Designing a minibinder for an Lrp/AsnC family regulator

The target is an Lrp/AsnC family transcriptional regulator from Pseudomonadota.

Target sequence: MKVMHDKRLDTADIRILAHLLKNAKASNHELAEVAFLSPSQCHRRVKRLESLQIIRGYTVQLDPQALGQEITIFVNVSLDAHGSNPALRFSESIRGVPEVIECFSLTGETDYLIKARLPSLKAMSEFLMHRLMSVPGVGSIKTSVVVEEIECLPSLPADLLEQARREAQ

Starting binder sequence: SPDDRGLTYKEGFELIKKYMDDDALREFDRLVRRIERALEAARRAAKYGGPEERRRRFEELMRAVRALDRFFRKWGAIYEAAQ

Modelled complex:
Amino acid sequence: MKVMHDKRLDTADIRILAHLLKNAKASNHELAEVAFLSPSQCHRRVKRLESLQIIRGYTVQLDPQALGQEITIFVNVSLDAHGSNPALRFSESIRGVPEVIECFSLTGETDYLIKARLPSLKAMSEFLMHRLMSVPGVGSIKTSVVVEEIECLPSLPADLLEQARREAQ
Amino acid sequence: SPDDRGLTYKEGFELIKKYMDDDALREFDRLVRRIERALEAARRAAKYGGPEERRRRFEELMRAVRALDRFFRKWGAIYEAAQ
């Protein structure tokens, strides 16, 4: 059984990925300029990166304020030890809930971390009660309301960027 | 509730309110208004305040939200037990 080594990235791959992080609609001609390849070579490289699931998909970033989503929260959820399979019931209850943007299972004293967006604090309060506290097996929650979002620009890991610099010499 | 999967969070909350007396409903409204005021103050402090004002307003917001979390712990347990 072969594992993991088929996903090695070279300098051109890294440059293509770095550019796509900034502009996913970049043409193969634009990618060719940053990767020092032909446009047809960039096309094949992008398709390979997609087939390997290094590029897992494409999406858009939306402004929550423009969609009337005024409140962002993080909720730490702790499950009770009682009841039949509370982790399964919780994960099933949260799957597909439109207000939930991200959900993570955690080590430590809290079991899940949820990121959600709501139009108002009243909506947030109703959501917490209905979607979280009323779920069988939920013991407690700890809610954090986002006051300010700090912009963090997408980038590749430093190790890959350093690799690309060394190999370009 | 066995039919919660088809409800919006607003509709689901109306079902939960049936288990809350008038005192609980008034406390809920007070808690939400406290958070509203504290969030507004924290947002202004983040934009215009100095470090001490920002710290004070963020702590006030945190305390207001913790009070709501405790309220939900009480009423979440009551609702679950009634199912």
């Amino acid at each position: 059984m072969k594992v993991m080594h088929d996903k090695r990235l070279d300098t051109a791959d890294i440059r293509i990925l770095a550019h796509l992080l900034k502009n996913a609609k970049a043409s193969n001609h634009e990618l060719a300029e940053v990767a020092f390849l032909s446009p047809s070579q960039c096309h094949r490289r992008v398709k390979r990166l997609e087939s390997l699931q290094i590029i897992r998909g494409y999406t858009v970033q939306l402004d929550p304020q423009a969609l009337g989503q005024e409140i962002t929260i993080f909720v730490n959820v702790s499950l009770d030890a009682h009841g039949s399979n509370p982790a399964l019931r919780f994960s099933e209850s949260i799957r597909g809930v439109p207000e939930v943007i991200e959900c993570f299972s955690l080590t430590g004293e809290t079991d899940y971390l949820i990121k959600a967006r709501l139009p108002s604090l009243k909506a947030m309060s109703e959501f917490l009660m209905h979607r979280l506290m009323s779920v069988p097996g939920v013991g407690s929650i700890k809610t954090s309301v986002v006051v300010e979002e700090i912009e963090c620009l997408p980038s590749l890991p430093a190790d890959l960027l350093e690799q690309a610099r060394r190999e370009a010499q | 509730s066995p039919d919660d999967r088809g409800l919006t969070y607003k509709e689901g909350f109306e079902l939960i309110k049936k288990y809350m007396d008038d005192d609980a409903l008034r406390e809920f409204d007070r808690l939400v208004r406290r958070i509203e005021r504290a969030l507004e103050a924290a947002r202004r402090a983040a934009k215009y305040g100095g470090p001490e004002e920002r710290r004070r307003r963020f702590e006030e917001l945190m305390r207001a939200v913790r009070a709501l979390d405790r309220f939900f712990r009480k009423w979440g347990a009551i609702y679950e037990a009634a199912q």

All structures here are predicted, and every outcome is computed at the modelled interface rather than measured.

What happens when the starting binder changes F to D at position 13, in its second helix? It is predicted to bind worse. F13 lies against the target's E126 and M129, while the variant cannot be placed reliably. Aspartate probably both removes the nonpolar cover from M129 and brings a negative charge near E126.

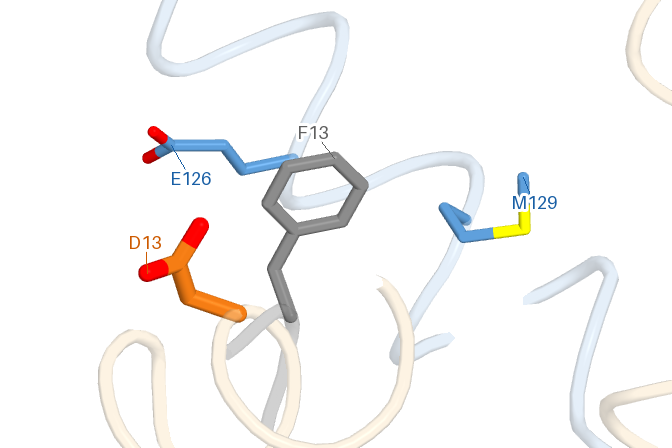
F to D at position 13, overlaid on the earlier pose, with the old side chain gray, the new one orange and target E126 and M129 blue. Each close-up shows one of several predicted models, with close polar atoms joined by dashes; the discussion ignores those that don't recur across predictions.

How does G to I at position 76, in the fourth helix, fare? It ranks far lower than the start. G76 only grazes the target's M129 and M133, and the isoleucine variant has no dependable pose. A branched side chain may crowd a spot where glycine lets the helix come close.

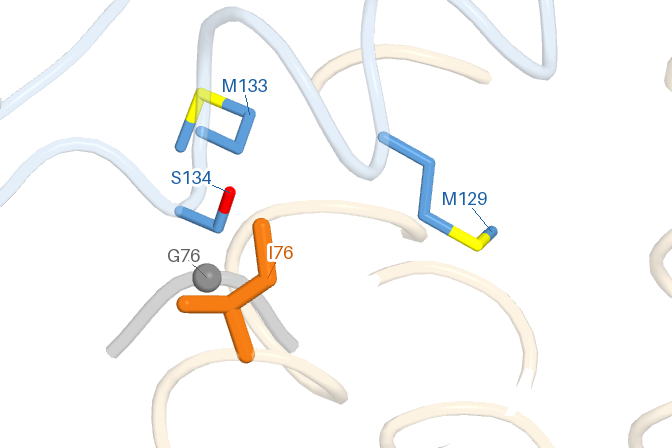
G to I at position 76, with target M129, M133 and S134.

What about K to N at position 10, in the second helix? This change is expected to hurt. K10 makes only faint contact with the target's E126, and the variant's placement is uncertain. Losing a positive charge near that glutamate could matter, but the contacts do not establish a cause.

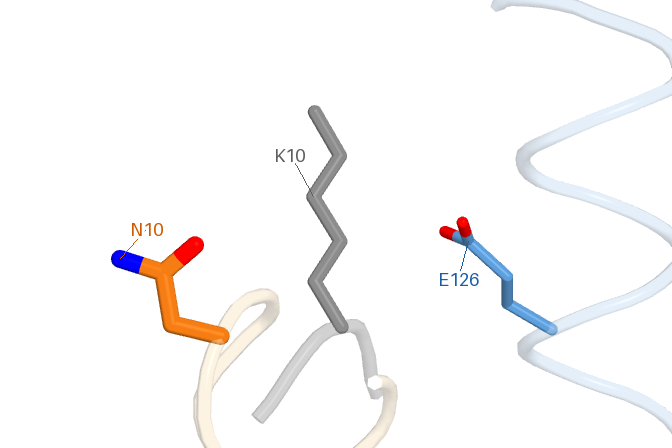
K to N at position 10, overlaid on the earlier pose, with target E126.

What does G to L at position 76 do? The variant is expected to be a weaker binder than the start, and its position on the target is unresolved. Leucine usually suits a helix better than glycine does, so the likelier problem is its bulk beside the target's M129 and M133.

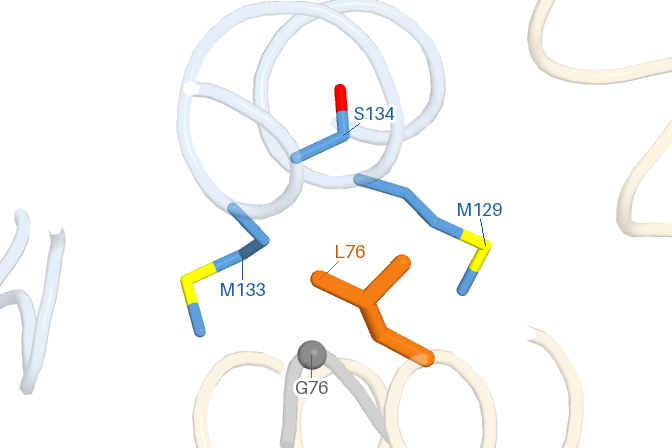
G to L at position 76, with target M129, M133 and S134.

And G to M at position 76? It is predicted to bind far worse than the start, again without a trustworthy pose. Methionine is flexible and unbranched, yet it loses ground as isoleucine and leucine do. Together these trials suggest that there is little room here for a large side chain of any shape.

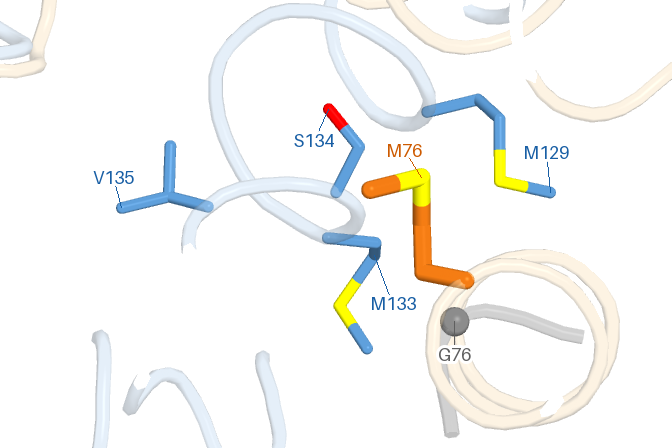
G to M at position 76, overlaid on the earlier pose, with target M129, M133, S134 and V135.

What follows from F to A at position 72, one turn earlier in that helix? The modelled interface improves greatly, and this variant becomes the running best. F72 touches the target's S125, L128, M129 and M133, whereas alanine keeps only L128 and M129. Elsewhere, binder V32 now meets target K122, binder L68 meets target S125, and binder F71 meets target M129. The ring may have been propping the surfaces apart, so that trimming it lets other residues settle in.

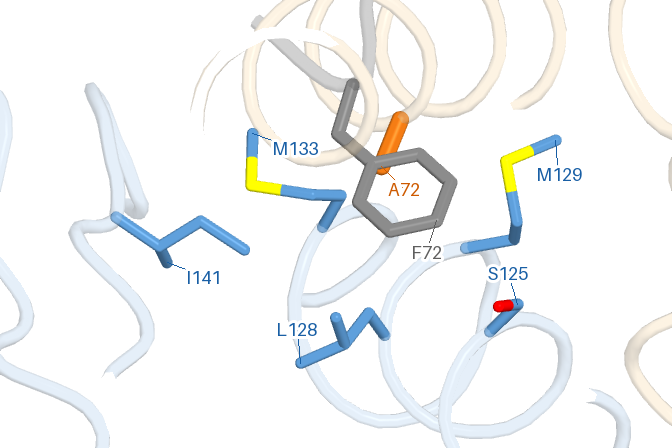
F to A at position 72, with target S125, L128, M129, M133 and I141.

With A72 carried forward, how does Y to R at position 9, in the second helix, compare? It ranks lower. Tyrosine rests against the target's E99, L118, P119, A123 and F127. Arginine forms salt bridges with target E99 and E126 but gives up L118 and P119, and binder V32 leaves target K122. The new charge pairs apparently do not repay the lost nonpolar contact.

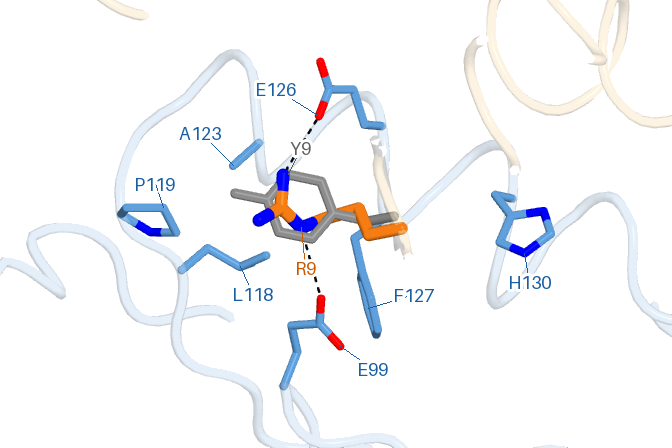
Y to R at position 9, with target residues including E99, L118, P119 and E126.

What is the effect of A to W at position 72? The modelled interface deteriorates sharply. Tryptophan hydrogen bonds to the backbone of target S125 and touches M129, but lacks alanine's contact with L128. The binder's F13, F71 and W75 all lose their hold on target M129. As with phenylalanine, a large ring here seems to make its own contacts at the expense of its neighbours.

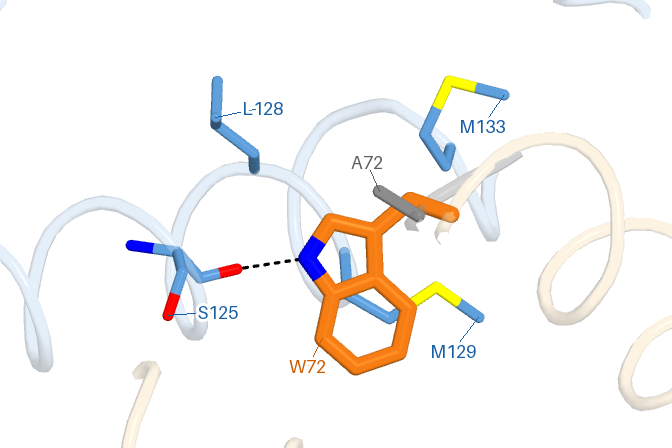
A to W at position 72, with target S125, L128, M129 and M133.

How does the running best respond to D to K at position 69, in the fourth helix? It is predicted to bind far worse. D69 lies along the target's strand at I141, K142 and T143, hydrogen bonding to both the backbone and side chain of T143. No reliable pose emerges with lysine, which cannot accept hydrogen bonds as aspartate does and may be repelled by target K142.

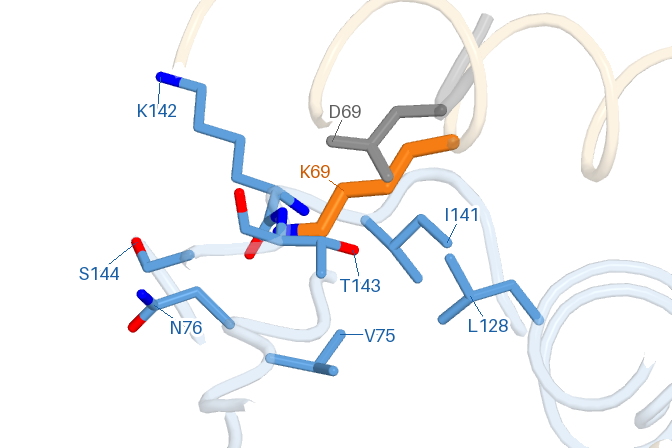
D to K at position 69, overlaid on the earlier pose, with target residues including I141, K142 and T143.

What comes of L to S at position 15, in the second helix? The change is expected to hurt. L15 only brushes the target's H130, serine makes no lasting target contact, and binder W75 loses target M129. Leucine may help hold the binder's own helices in place, though the contacts leave that open.

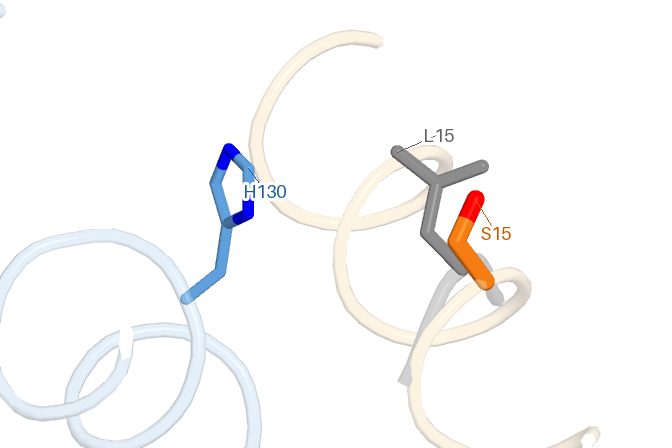
L to S at position 15, with target H130.

Where does A to F at position 46, in the third helix, rank? It ranks about level with the running best and is not kept. Alanine just reaches the target's V147 and E148, and phenylalanine sits more fully against both. Extra contact with this target loop brings no evident gain.

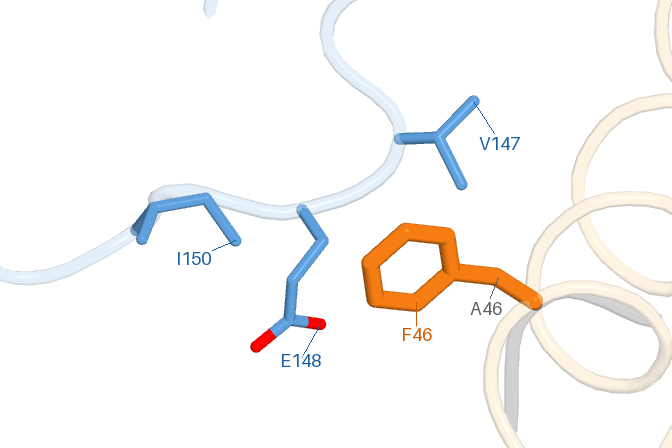
A to F at position 46, with target V147, E148 and I150.

What does Y to G at position 9 do? The result is expected to be a weaker binder. Tyrosine's broad footprint shrinks to glancing contact with the target's E99 and E126, while binder V32 and W75 lose target K122 and M129, respectively. Glycine presumably leaves the nonpolar patch around target A123 and F127 uncovered, and it may also loosen the helix.

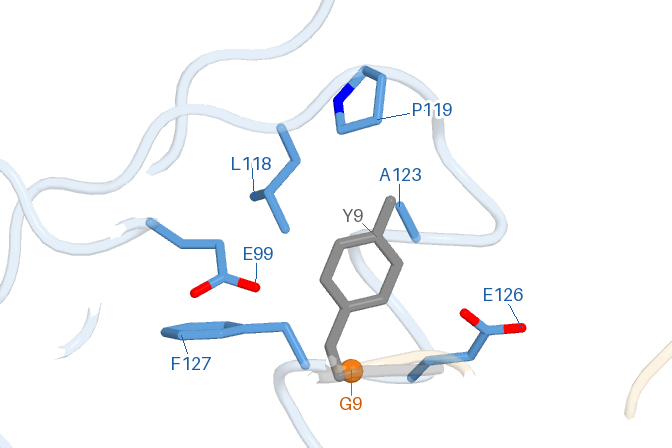
Y to G at position 9, with target residues including E99, A123, E126 and F127.

How about I to A at position 35, in the third helix? It is predicted to bind better and joins A72 in the running best. Isoleucine presses against the target's L121, which alanine hardly reaches. Binder D4 gains a backbone hydrogen bond with target H130, binder L7 settles against that histidine, and binder K10 forms a salt bridge with target E126. In exchange, binder L68, D69 and W75 lose contact with target S125, K142 and M129, respectively. The smaller side chain seems to let the binder reseat itself, so the benefit is probably indirect.

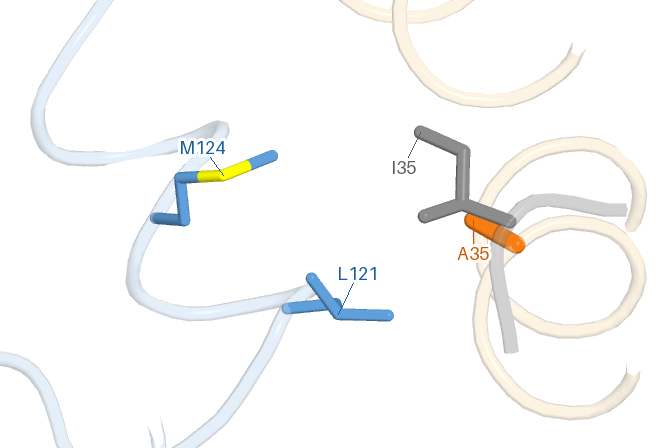
I to A at position 35, with target L121 and M124.

With both alanines in place, what does D to Y at position 69 bring? The modelled interface deteriorates. Tyrosine touches the target's M133 and I141 but loses the hydrogen bonds to T143. The links from binder D4 to target H130 and from binder K10 to target E126 also disappear. Binder R66 no longer sits near the like charge of target K142, but that relief appears insufficient. Both replacements of D69 point to the value of its hydrogen bonds.

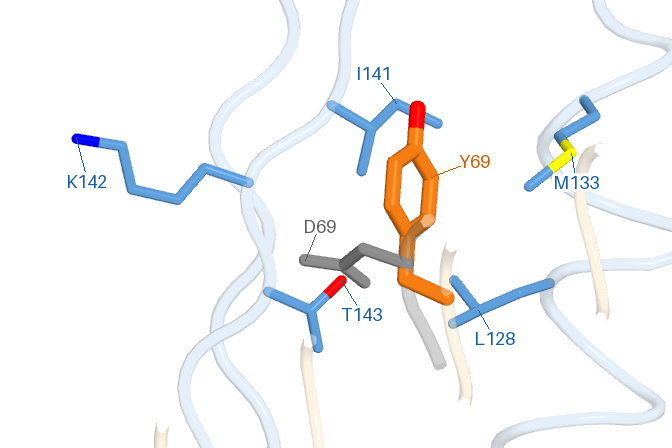
D to Y at position 69, with target L128, M133, I141, K142 and T143.

What happens with K to H at position 10? Predicted binding is about the same, and lysine stays. K10 pairs with the target's E126 but also lies near the positive K122, whereas histidine only skims E126. Losing an attraction and a repulsion together may balance out. The contacts do not explain why asparagine fares worse, though that change is made in the starting design.

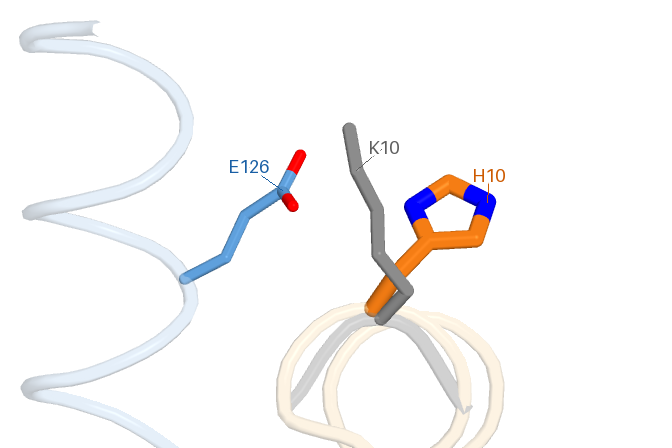
K to H at position 10, with target E126.

How does F to I at position 13 turn out? It ranks lower than the running best. Isoleucine still touches the target's E126 but trades M129 for H130. Binder K17 takes over from K10 in the salt bridge to target E126, also coming near target K122, and binder D4 and L7 lose target H130. Since both isoleucine and aspartate fall short here, the ring's reach to M129 probably matters.

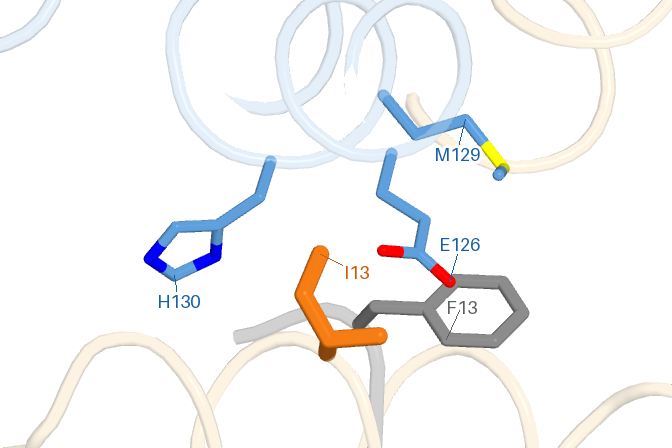
F to I at position 13, with target E126, M129 and H130.

What is the result of F to I at position 58, in the fourth helix? The modelled interface is about as good as before, and the change is not carried forward. Phenylalanine leans on the target's V147, isoleucine has no consistent target partner, and binder D4 loses its backbone bond with target H130. Neither contact appears essential.

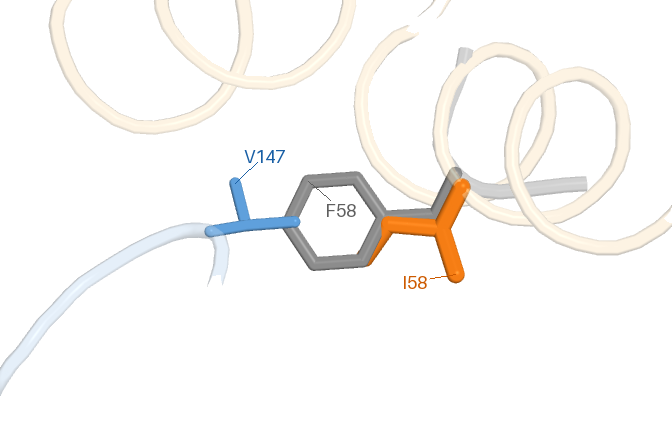
F to I at position 58, with target V147.

How does Y to P at position 9 compare? It is predicted to bind about equally well, so tyrosine remains. Proline keeps the target's E99, A123, E126 and F127 but misses L118. Binder D4 moves its backbone bond from target H130 to R131 and adds a salt bridge there. Binder K10 swaps its salt bridge with target E126 for a backbone hydrogen bond, and binder M20 loses target M129. Set beside arginine and glycine, proline suggests that this position needs an uncharged side chain with nonpolar surface, though not necessarily an aromatic one.

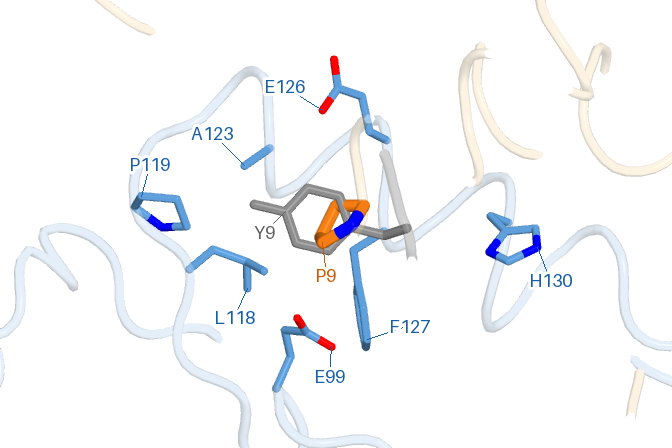
Y to P at position 9, with target residues including E99, L118, A123, E126 and F127.

The best design overall carries F to A at position 72 and I to A at position 35. It ranks far higher than the start, and its interface is predicted with confidence.

Final binder sequence: SPDDRGLTYKEGFELIKKYMDDDALREFDRLVRRAERALEAARRAAKYGGPEERRRRFEELMRAVRALDRFARKWGAIYEAAQ

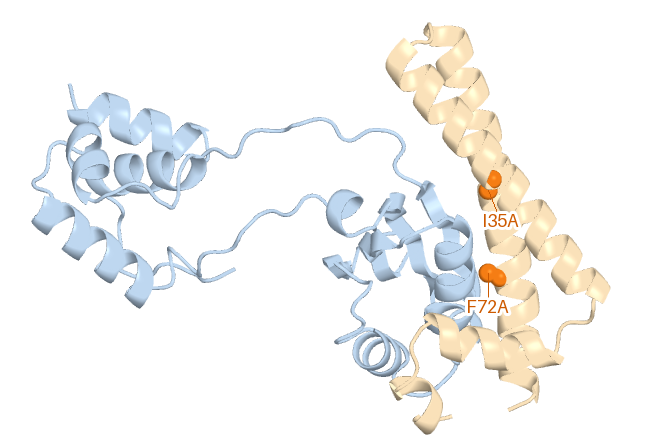
The final complex, with the target pale blue, the binder pale orange and the side chains that differ from the start as orange spheres.

The predictions favor a binder that fits closely around the target's helix at M129 and hydrogen bonds to its strand at T143. On the binder, that means an aromatic ring at position 13, aspartate at 69, and tyrosine or proline at 9 to cover target A123 and F127. They also favor small residues where the surfaces approach: alanine at 72 above all, alanine at 35 and glycine at 76. Lysine or histidine serves at 10 and leucine is preferred at 15, while 46 and 58 tolerate the changes tried. The predictions weigh against bulk at 72 or 76, lysine or tyrosine at 69, aspartate or isoleucine at 13, arginine or glycine at 9, asparagine at 10 and serine at 15.